# Nanobody substitutions against ferrous iron transport protein A

The target is ferrous iron transport protein A from Bacillota.

Target sequence: MQSLQIPLSKLEKGESGKVRQLNISSDLRRRLLDLGCIEGTLITYLQASPANDPIAYRIRGSVLALRKDVSDQIFIVKEESL

Starting nanobody, numbered sequentially along the chain: QVQLVESGGGLVQAGDSLRLSCAASGRTSSLFAMAWFRQAPGKEREFVAAIFLNIPLTYYADSVRGRFTISKDNAKNTVNLRMNSLKSEDTAIYYCAAAENAAFVDAPYAGDYNYWGQGTQVTVSS

Structure prediction before any mutation:
């Protein structure tokens, strides 16, 4: 049974997901990999800006505001909350 | 189109406290994050602390965690850095920086900040 992958942009307030793949340009991909954004890395939705784009996420120890055109290209499997 | 003005620097003794302020003016509605960086003589500029303006989230360099506190006031366009238990290694020019909405903003990465202040000197004597 395959885990369903969704774009990070589909993650909602209060949710987290684990990275499955990065379908991103080489420059931006390298920056994300340097942050430790690799398969299995937990990303947590933190908060949207007033304009609903960008949205802030926690990635390993970093807090990043990502625009939708970037978060559309990061694929995750949602985690269960406890 | 955004100007940043730092204030509050000065000469203090080791163990003292100091409060820096950074006021943003101009087209500030596009700002998403503000941060403090510092540069000691002969060293590379280093990250100190950051705060997202619309999110109650702060981020600190390990060297200052527990001693420094970044905060925003009611205007949201002014951030403060309260520096407690100052050490001689905290001597530096402190720069305020601000980031606009972009593809992404990595809080400690200086290259993501669009606007910079002139800096304010903090000198900690032993």
């Amino acid at each position: 049974m395959q885990s369903l992958q969704i774009p990070l942009s589909k993650l909602e307030k209060g949710e987290s997901g684990k990275v499955r793949q990065l379908n991103i340009s080489s420059d931006l991909r390298r920056r994300l990999l340097d942050l430790g954004c690799i398969e299995g890395t937990l990303i947590t939705y933190l908060q949207a800006s007033p304009a609903n784009d960008p949205i802030a996420y926690r990635i390993r120890g970093s807090v990043l505001a990502l625009r939708k055109d970037v978060s559309d290209q990061i694929f995750i499997v949602k985690e269960e909350s406890l | 189109q955004v100007q940043l003005v730092e204030s509050g620097g000065g000469l203090v003794q080791a163990g003292d406290s100091l409060r820096l302020s950074c006021a943003a003016s101009g087209r500030t509605s596009s700002l998403f994050a503000m941060a403090w960086f510092r540069q000691a003589p002969g060293k590379e500029r280093e990250f100190v602390a950051a705060i997202f303006l619309n999110i109650p989230l702060t981020y600190y360099a390990d060297s200052v965690r527990g001693r420094f506190t970044i905060s925003k006031d009611n205007a949201k366009n002014t951030v403060n850095l309260r520096m407690n238990s100052l050490k001689s290694e905290d001597t530096a020019i402190y720069y305020c920086a601000a980031a606009e909405n972009a593809a992404f903003v990595d809080a400690p990465y200086a290259g993501d900040y669009n606007y910079w202040g002139q800096g304010t000197q903090v000198t900690v004597s032993s």

All structures and binding changes here come from computational prediction, not from measurement.

## Aspartate in place of Pro108

Aspartate in place of Pro108, in the nanobody's CDR3, is predicted to boost binding greatly, and this variant becomes the parent. The starting design has no reliably modelled binding position, and Asp108 makes no consistent target contact, so contacts don't explain the gain. Removing proline's backbone constraint may let the loop settle.

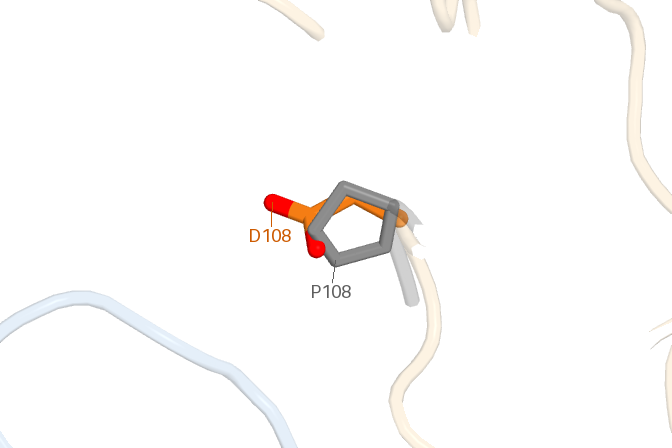
Aspartate in place of Pro108, with no target residue near enough to draw; close-ups show old side chains in gray, new ones in orange and target residues in blue. Each close-up shows one of several predicted models, with close polar atoms joined by dashes; the description keeps to bonds found in a majority of the models.

## Valine in place of Ile55

With valine in place of Ile55 in CDR2, the variant ranks worse. Isoleucine rests against target Gln47, Ala48, Ser49, Pro54 and Ala56. Valine, one carbon shorter, loses Pro54 and Ala56, and the nanobody's Pro56 leaves target Gln47. The extra reach seems to matter.

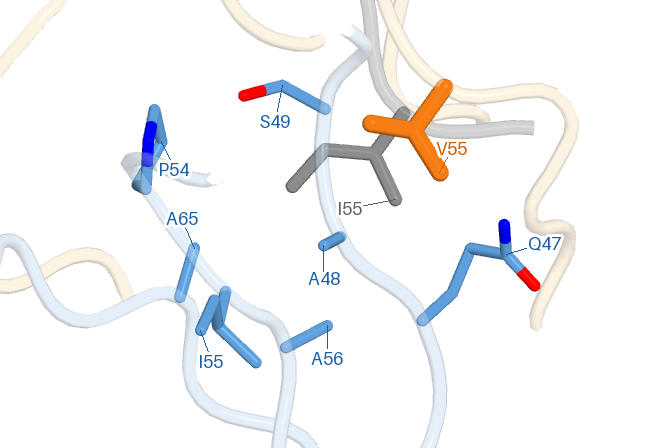
Valine in place of Ile55, beside target Gln47, Ala48, Ser49, Pro54 and Ala56.

## Glutamate in place of Ala102, tyrosine in place of Phe104

Glutamate in place of Ala102 and tyrosine in place of Phe104, both in CDR3, are predicted to diminish binding. Phe104 sits among target Leu28, Arg31, Leu32, Leu64 and Leu66. Tyrosine hydrogen-bonds to Arg31 but loses Leu32, while Glu102 turns a glancing contact with target Arg67 into a backbone hydrogen bond. The nanobody's Ile55 also loses target Ala48. A hydroxyl may be costly among leucines, though either substitution could be responsible.

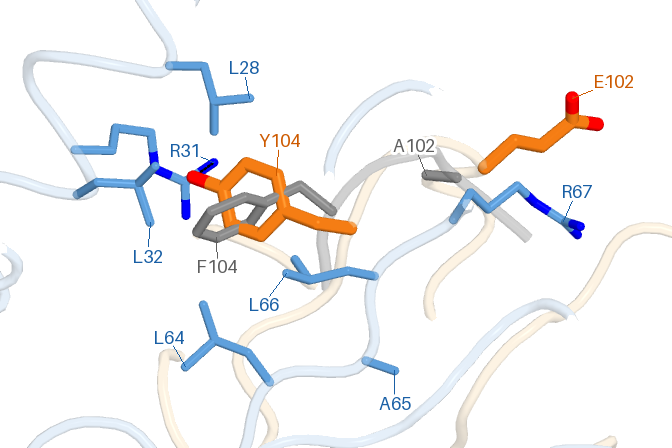
Glutamate in place of Ala102 and tyrosine in place of Phe104, with target Leu28, Arg31, Leu32 and Arg67.

## Aspartate in place of Asn54, asparagine in place of Asp112

Combining aspartate in place of Asn54 (CDR2) with asparagine in place of Asp112 (CDR3) ranks far worse. Position 54 only grazes target Ser49 and Pro50 either way. Neutral Asn112 loses the salt bridge to target Arg31, the likelier cause, although the nanobody's Ala102 gains a backbone hydrogen bond to target Arg67.

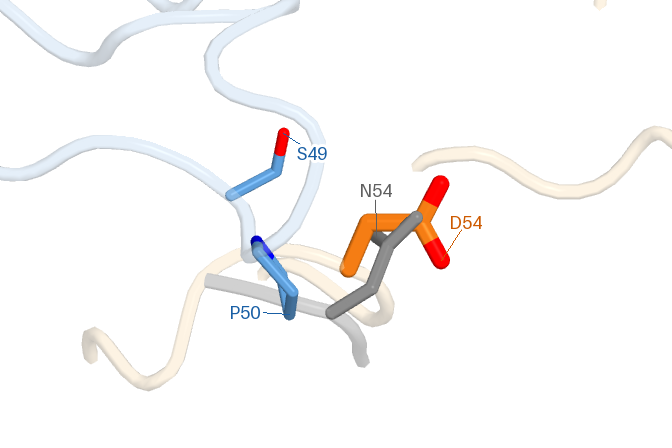
Aspartate in place of Asn54, near target Ser49 and Pro50.

## Glutamate in place of Ala102, valine in place of Phe104

Predicted binding diminishes with glutamate in place of Ala102 and valine in place of Phe104. Valine keeps the target's leucines and adds Val70, but loses Arg31. Glu102 only brushes target Arg67, forming no salt bridge. Valine may underfill the site, or the glutamate may be unwelcome.

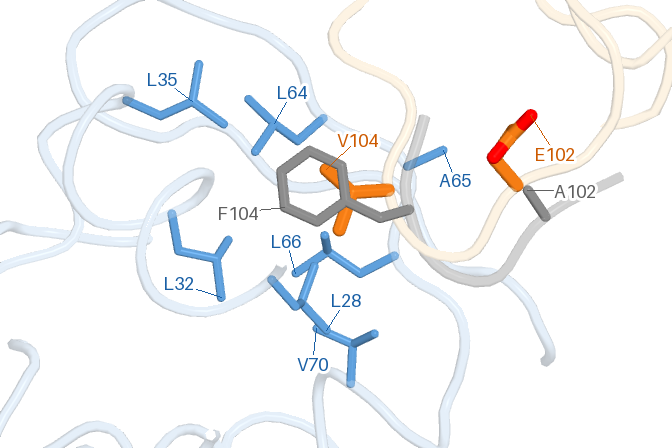
Glutamate in place of Ala102 and valine in place of Phe104, with target Leu28, Leu32, Leu64, Leu66 and Val70.

## Valine in place of Tyr59, proline in place of Ala102

Valine in place of Tyr59 (CDR2), together with proline in place of Ala102, leaves the ranking about level. Valine keeps tyrosine's contact with target Val63 but drops its hydrogen bond to the target's Gly61 backbone, suggesting that bond is dispensable. Pro102, like alanine, hardly meets target Arg67.

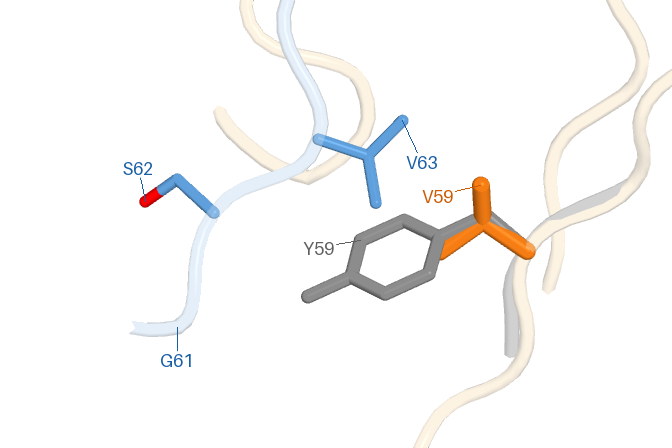
Valine in place of Tyr59, beside target Gly61, Ser62 and Val63.

## Tryptophan in place of Phe52, tyrosine in place of Phe104

The variant with tryptophan in place of Phe52 (CDR2) and tyrosine in place of Phe104 ranks worse. Either ring at 52 lies against target Val63 and Ala65. Tyr104 holds only target Leu28 and Arg31, giving up Leu32, Leu64 and Leu66. That lost hydrophobic contact is a plausible cause, though tryptophan's bulk may contribute.

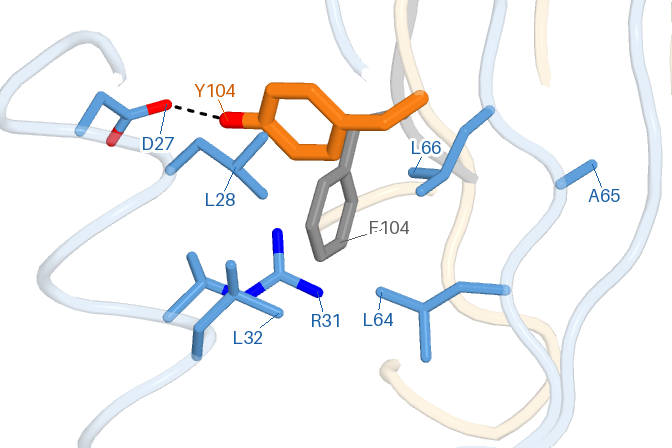
Tyrosine in place of Phe104, with target Leu28, Arg31, Leu32, Leu64 and Leu66.

## Glycine in place of Asn54, arginine in place of Tyr59

Glycine in place of Asn54 plus arginine in place of Tyr59 barely changes predicted binding. Gly54 still skims target Ser49 and Pro50. Arg59 preserves tyrosine's contacts with target Gly61 and Val63, but brings a positive charge near target Arg58. The nanobody's Ala103 gains side-on contact with target Arg67. Any gains and costs apparently balance.

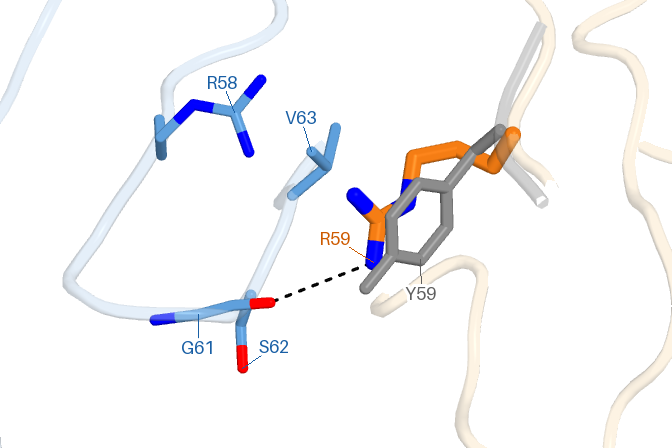
Arginine in place of Tyr59, near target Arg58, Gly61 and Val63.

## Histidine in place of Pro56, tyrosine in place of Phe104

Histidine in place of Pro56 (CDR2) and tyrosine in place of Phe104 are predicted to diminish binding sharply. Here tyrosine retains all of phenylalanine's contacts, while His56 loses proline's contact with target Gln47. Proline may also shape CDR2, but tyrosine, present in other lower-ranked variants, could share the blame.

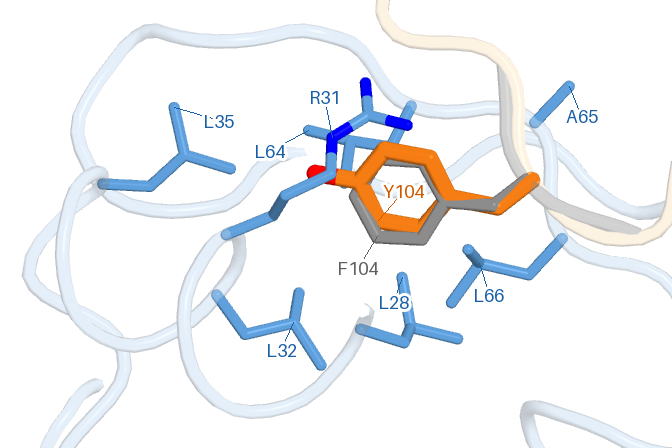
Tyrosine in place of Phe104, among target Leu28, Arg31, Leu32, Leu64 and Leu66.

## Tryptophan in place of Phe104

On its own, tryptophan in place of Phe104 ranks about the same as the parent. It keeps phenylalanine's contacts and extends to target Val70. The site evidently has room for a larger ring without rewarding it.

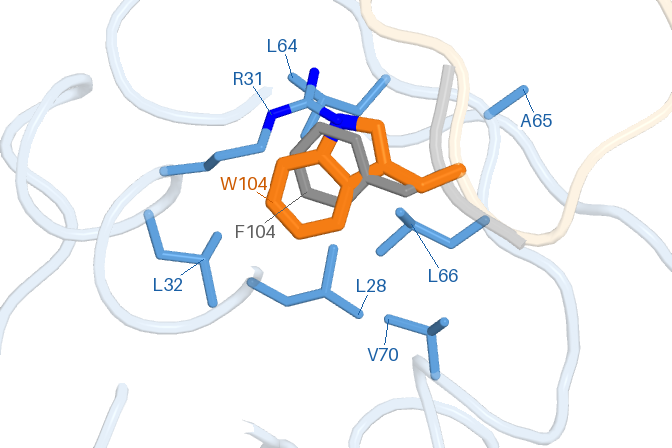
Tryptophan in place of Phe104, with target Leu28, Leu32, Leu64, Leu66 and Val70.

## Asparagine in place of Ala102

Predicted binding is essentially unchanged by asparagine in place of Ala102. Both residues merely brush target Arg67, so this position seems to contribute little directly.

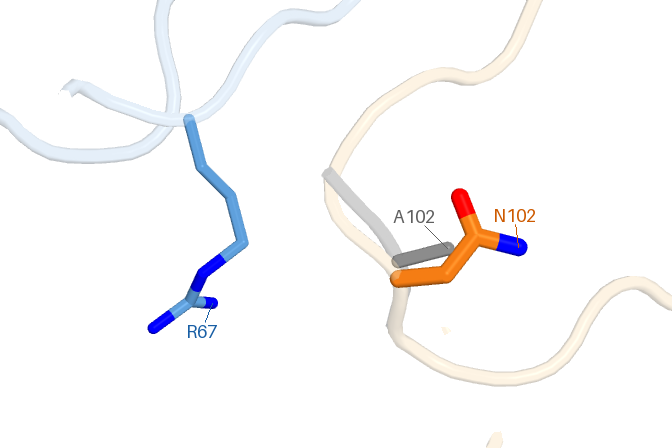
Asparagine in place of Ala102, near target Arg67.

## Arginine in place of Tyr59, leucine in place of Phe104

Arginine in place of Tyr59 with leucine in place of Phe104 ranks level with the parent. Arg59 stays on target Val63, close to the like-charged Arg58, this time without the Gly61 hydrogen bond. Leu104 loses target Arg31 but keeps the surrounding leucines, so an aromatic ring appears unnecessary.

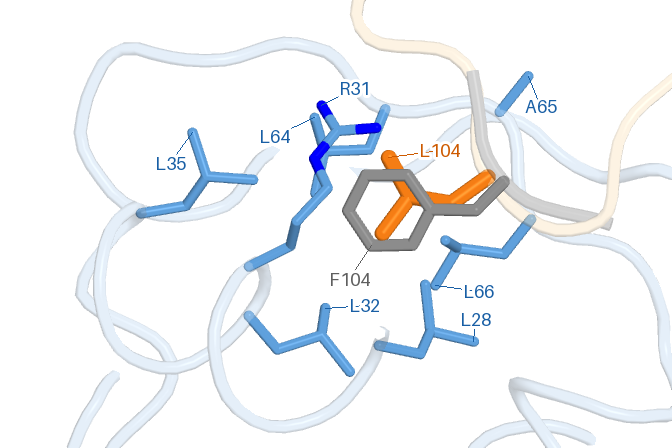
Leucine in place of Phe104, among target Leu28, Leu32, Leu64 and Leu66.

## Tryptophan in place of Phe32, glycine in place of Asp112

Tryptophan in place of Phe32 (CDR1) and glycine in place of Asp112 together rank worse. Trp32 adds target Arg67 to phenylalanine's contacts with Pro54 and Ala65. The nanobody's Ala103 and Asp106 also reach target Leu28 and Leu35, respectively. Gly112, however, cannot form the salt bridge to target Arg31, and that loss may again outweigh added contact.

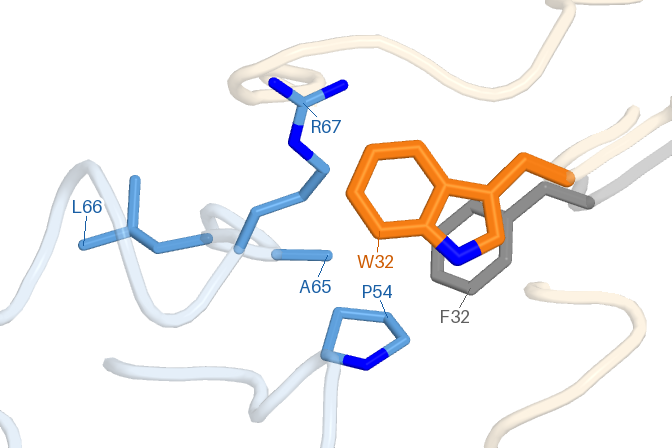
Tryptophan in place of Phe32, beside target Pro54, Ala65 and Arg67.

## Isoleucine in place of Ala103

Isoleucine in place of Ala103 in CDR3 is predicted to diminish binding. The backbone hydrogen bond to target Arg67 survives, and the side chain now touches target Leu28, Arg67 and Val70. These contacts don't explain the decline; a bulky, branched residue may strain the loop.

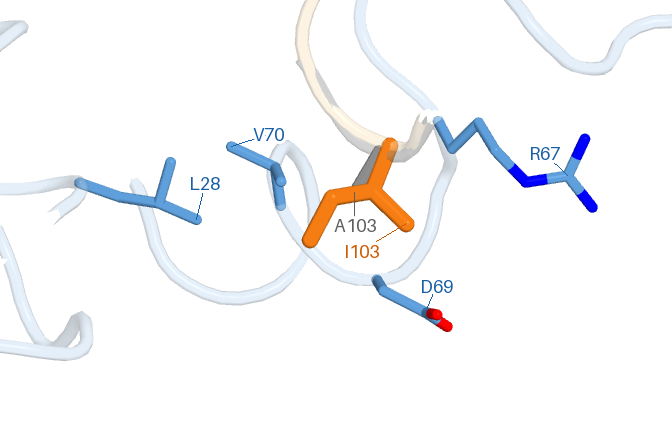
Isoleucine in place of Ala103, with target Leu28, Arg67 and Val70.

## Proline in place of Ala103, asparagine in place of Asp106

Proline in place of Ala103 and asparagine in place of Asp106, both in CDR3, rank far better and give the new parent. Pro103 keeps the backbone hydrogen bond to target Arg67 and also nestles against that residue. Asn106 touches target Leu64 as aspartate does, but without a charge beside that nonpolar side chain, which may help. Elsewhere, the nanobody's Asp108 gains a hydrogen bond to target Ser62, while its Tyr109 leaves target Arg31.

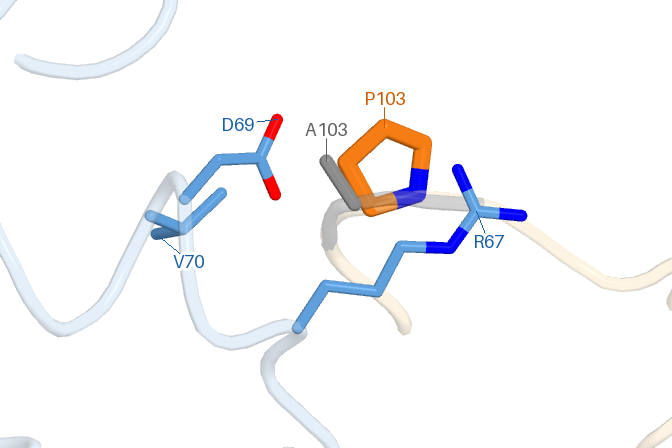
Proline in place of Ala103, near target Arg67, Asp69 and Val70.

## Serine in place of Pro103

Serine in place of Pro103 makes little difference to predicted binding, so proline stays. Serine keeps both interactions with target Arg67 and adds a hydrogen bond to target Asp69. Proline's rigidity thus seems inessential, which hints, without proving, that Asn106 drives much of the preceding gain.

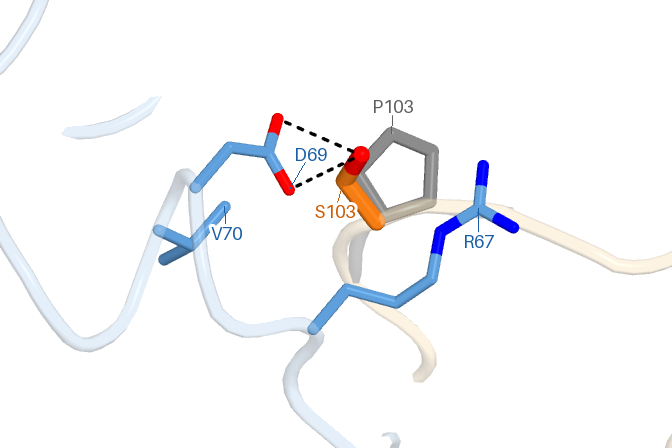
Serine in place of Pro103, beside target Arg67 and Asp69.

## Leucine in place of Phe32, leucine in place of Phe104

Leucine in place of Phe32 and leucine in place of Phe104 are predicted to boost binding, and both are kept. Leu32 only grazes target Pro54 and Ala65, which phenylalanine presses against. Leu104 retains the target's leucines but loses Arg31. Reduced contact doesn't explain the gain, though smaller side chains might let the loops seat more comfortably. Neither substitution is tested alone.

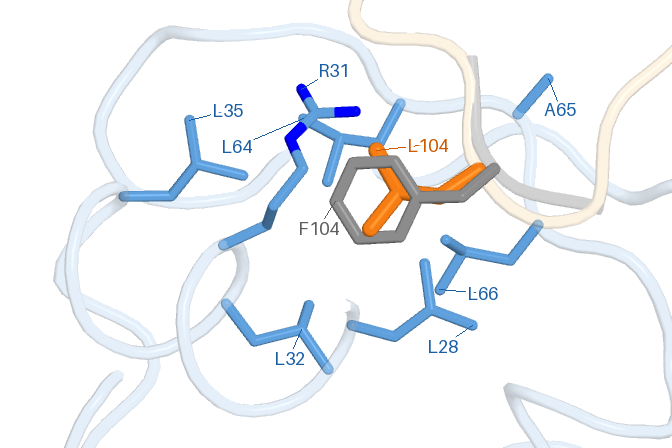
Leucine in place of Phe104, with target Leu28, Arg31, Leu32, Leu64 and Leu66.

## The resulting design and what the target wants

The best design overall carries Leu32, Pro103, Leu104, Asn106 and Asp108. It ranks far better than the start, with a confidently predicted interface.

Final sequence: QVQLVESGGGLVQAGDSLRLSCAASGRTSSLLAMAWFRQAPGKEREFVAAIFLNIPLTYYADSVRGRFTISKDNAKNTVNLRMNSLKSEDTAIYYCAAAENAPLVNADYAGDYNYWGQGTQVTVSS

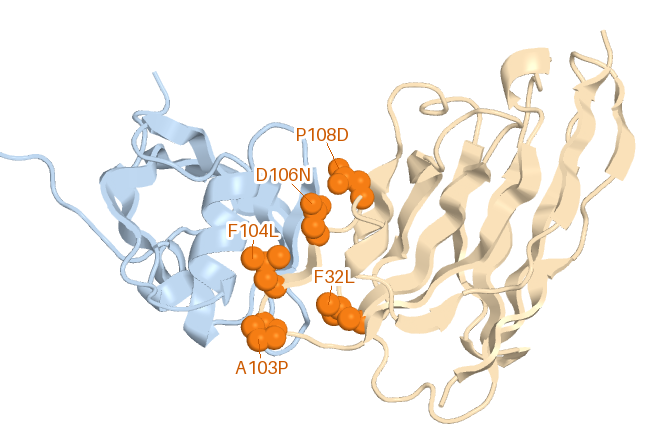
The whole final complex, with the target pale blue, the nanobody pale orange and side chains that differ from the start as orange spheres.

The predictions favor a CDR3 that pairs backbone to backbone with the target: nanobody Pro103, Val105 and Ala107 hydrogen-bond to target Arg67, Ala65 and Val63, respectively. Along this stretch they favor a small residue at 103 and a hydrophobic one at 104, where leucine suffices to meet target Leu28, Leu32, Leu64 and Leu66. Neutral asparagine appears to suit 106, beside target Leu64. Aspartate is favored at 108, near target Ser62, and apparently at 112, opposite target Arg31.

CDR2 supplies mostly nonpolar contact. Its Phe52 covers target Val63 and Ala65, Ile55 spans the patch from target Gln47 to Ala56, Pro56 meets target Gln47, and Leu57 meets target Leu46. Nanobody positions 54, 59 and 102 accept several side chains, and 32 needs no aromatic ring.

The predictions disfavor proline at 108, isoleucine at 103 and valine at 55. From paired substitutions only, they also argue against tyrosine at 104, glutamate at 102, histidine at 56 and removing the charge at 112. Added contact alone is a poor guide to a better ranking on this target.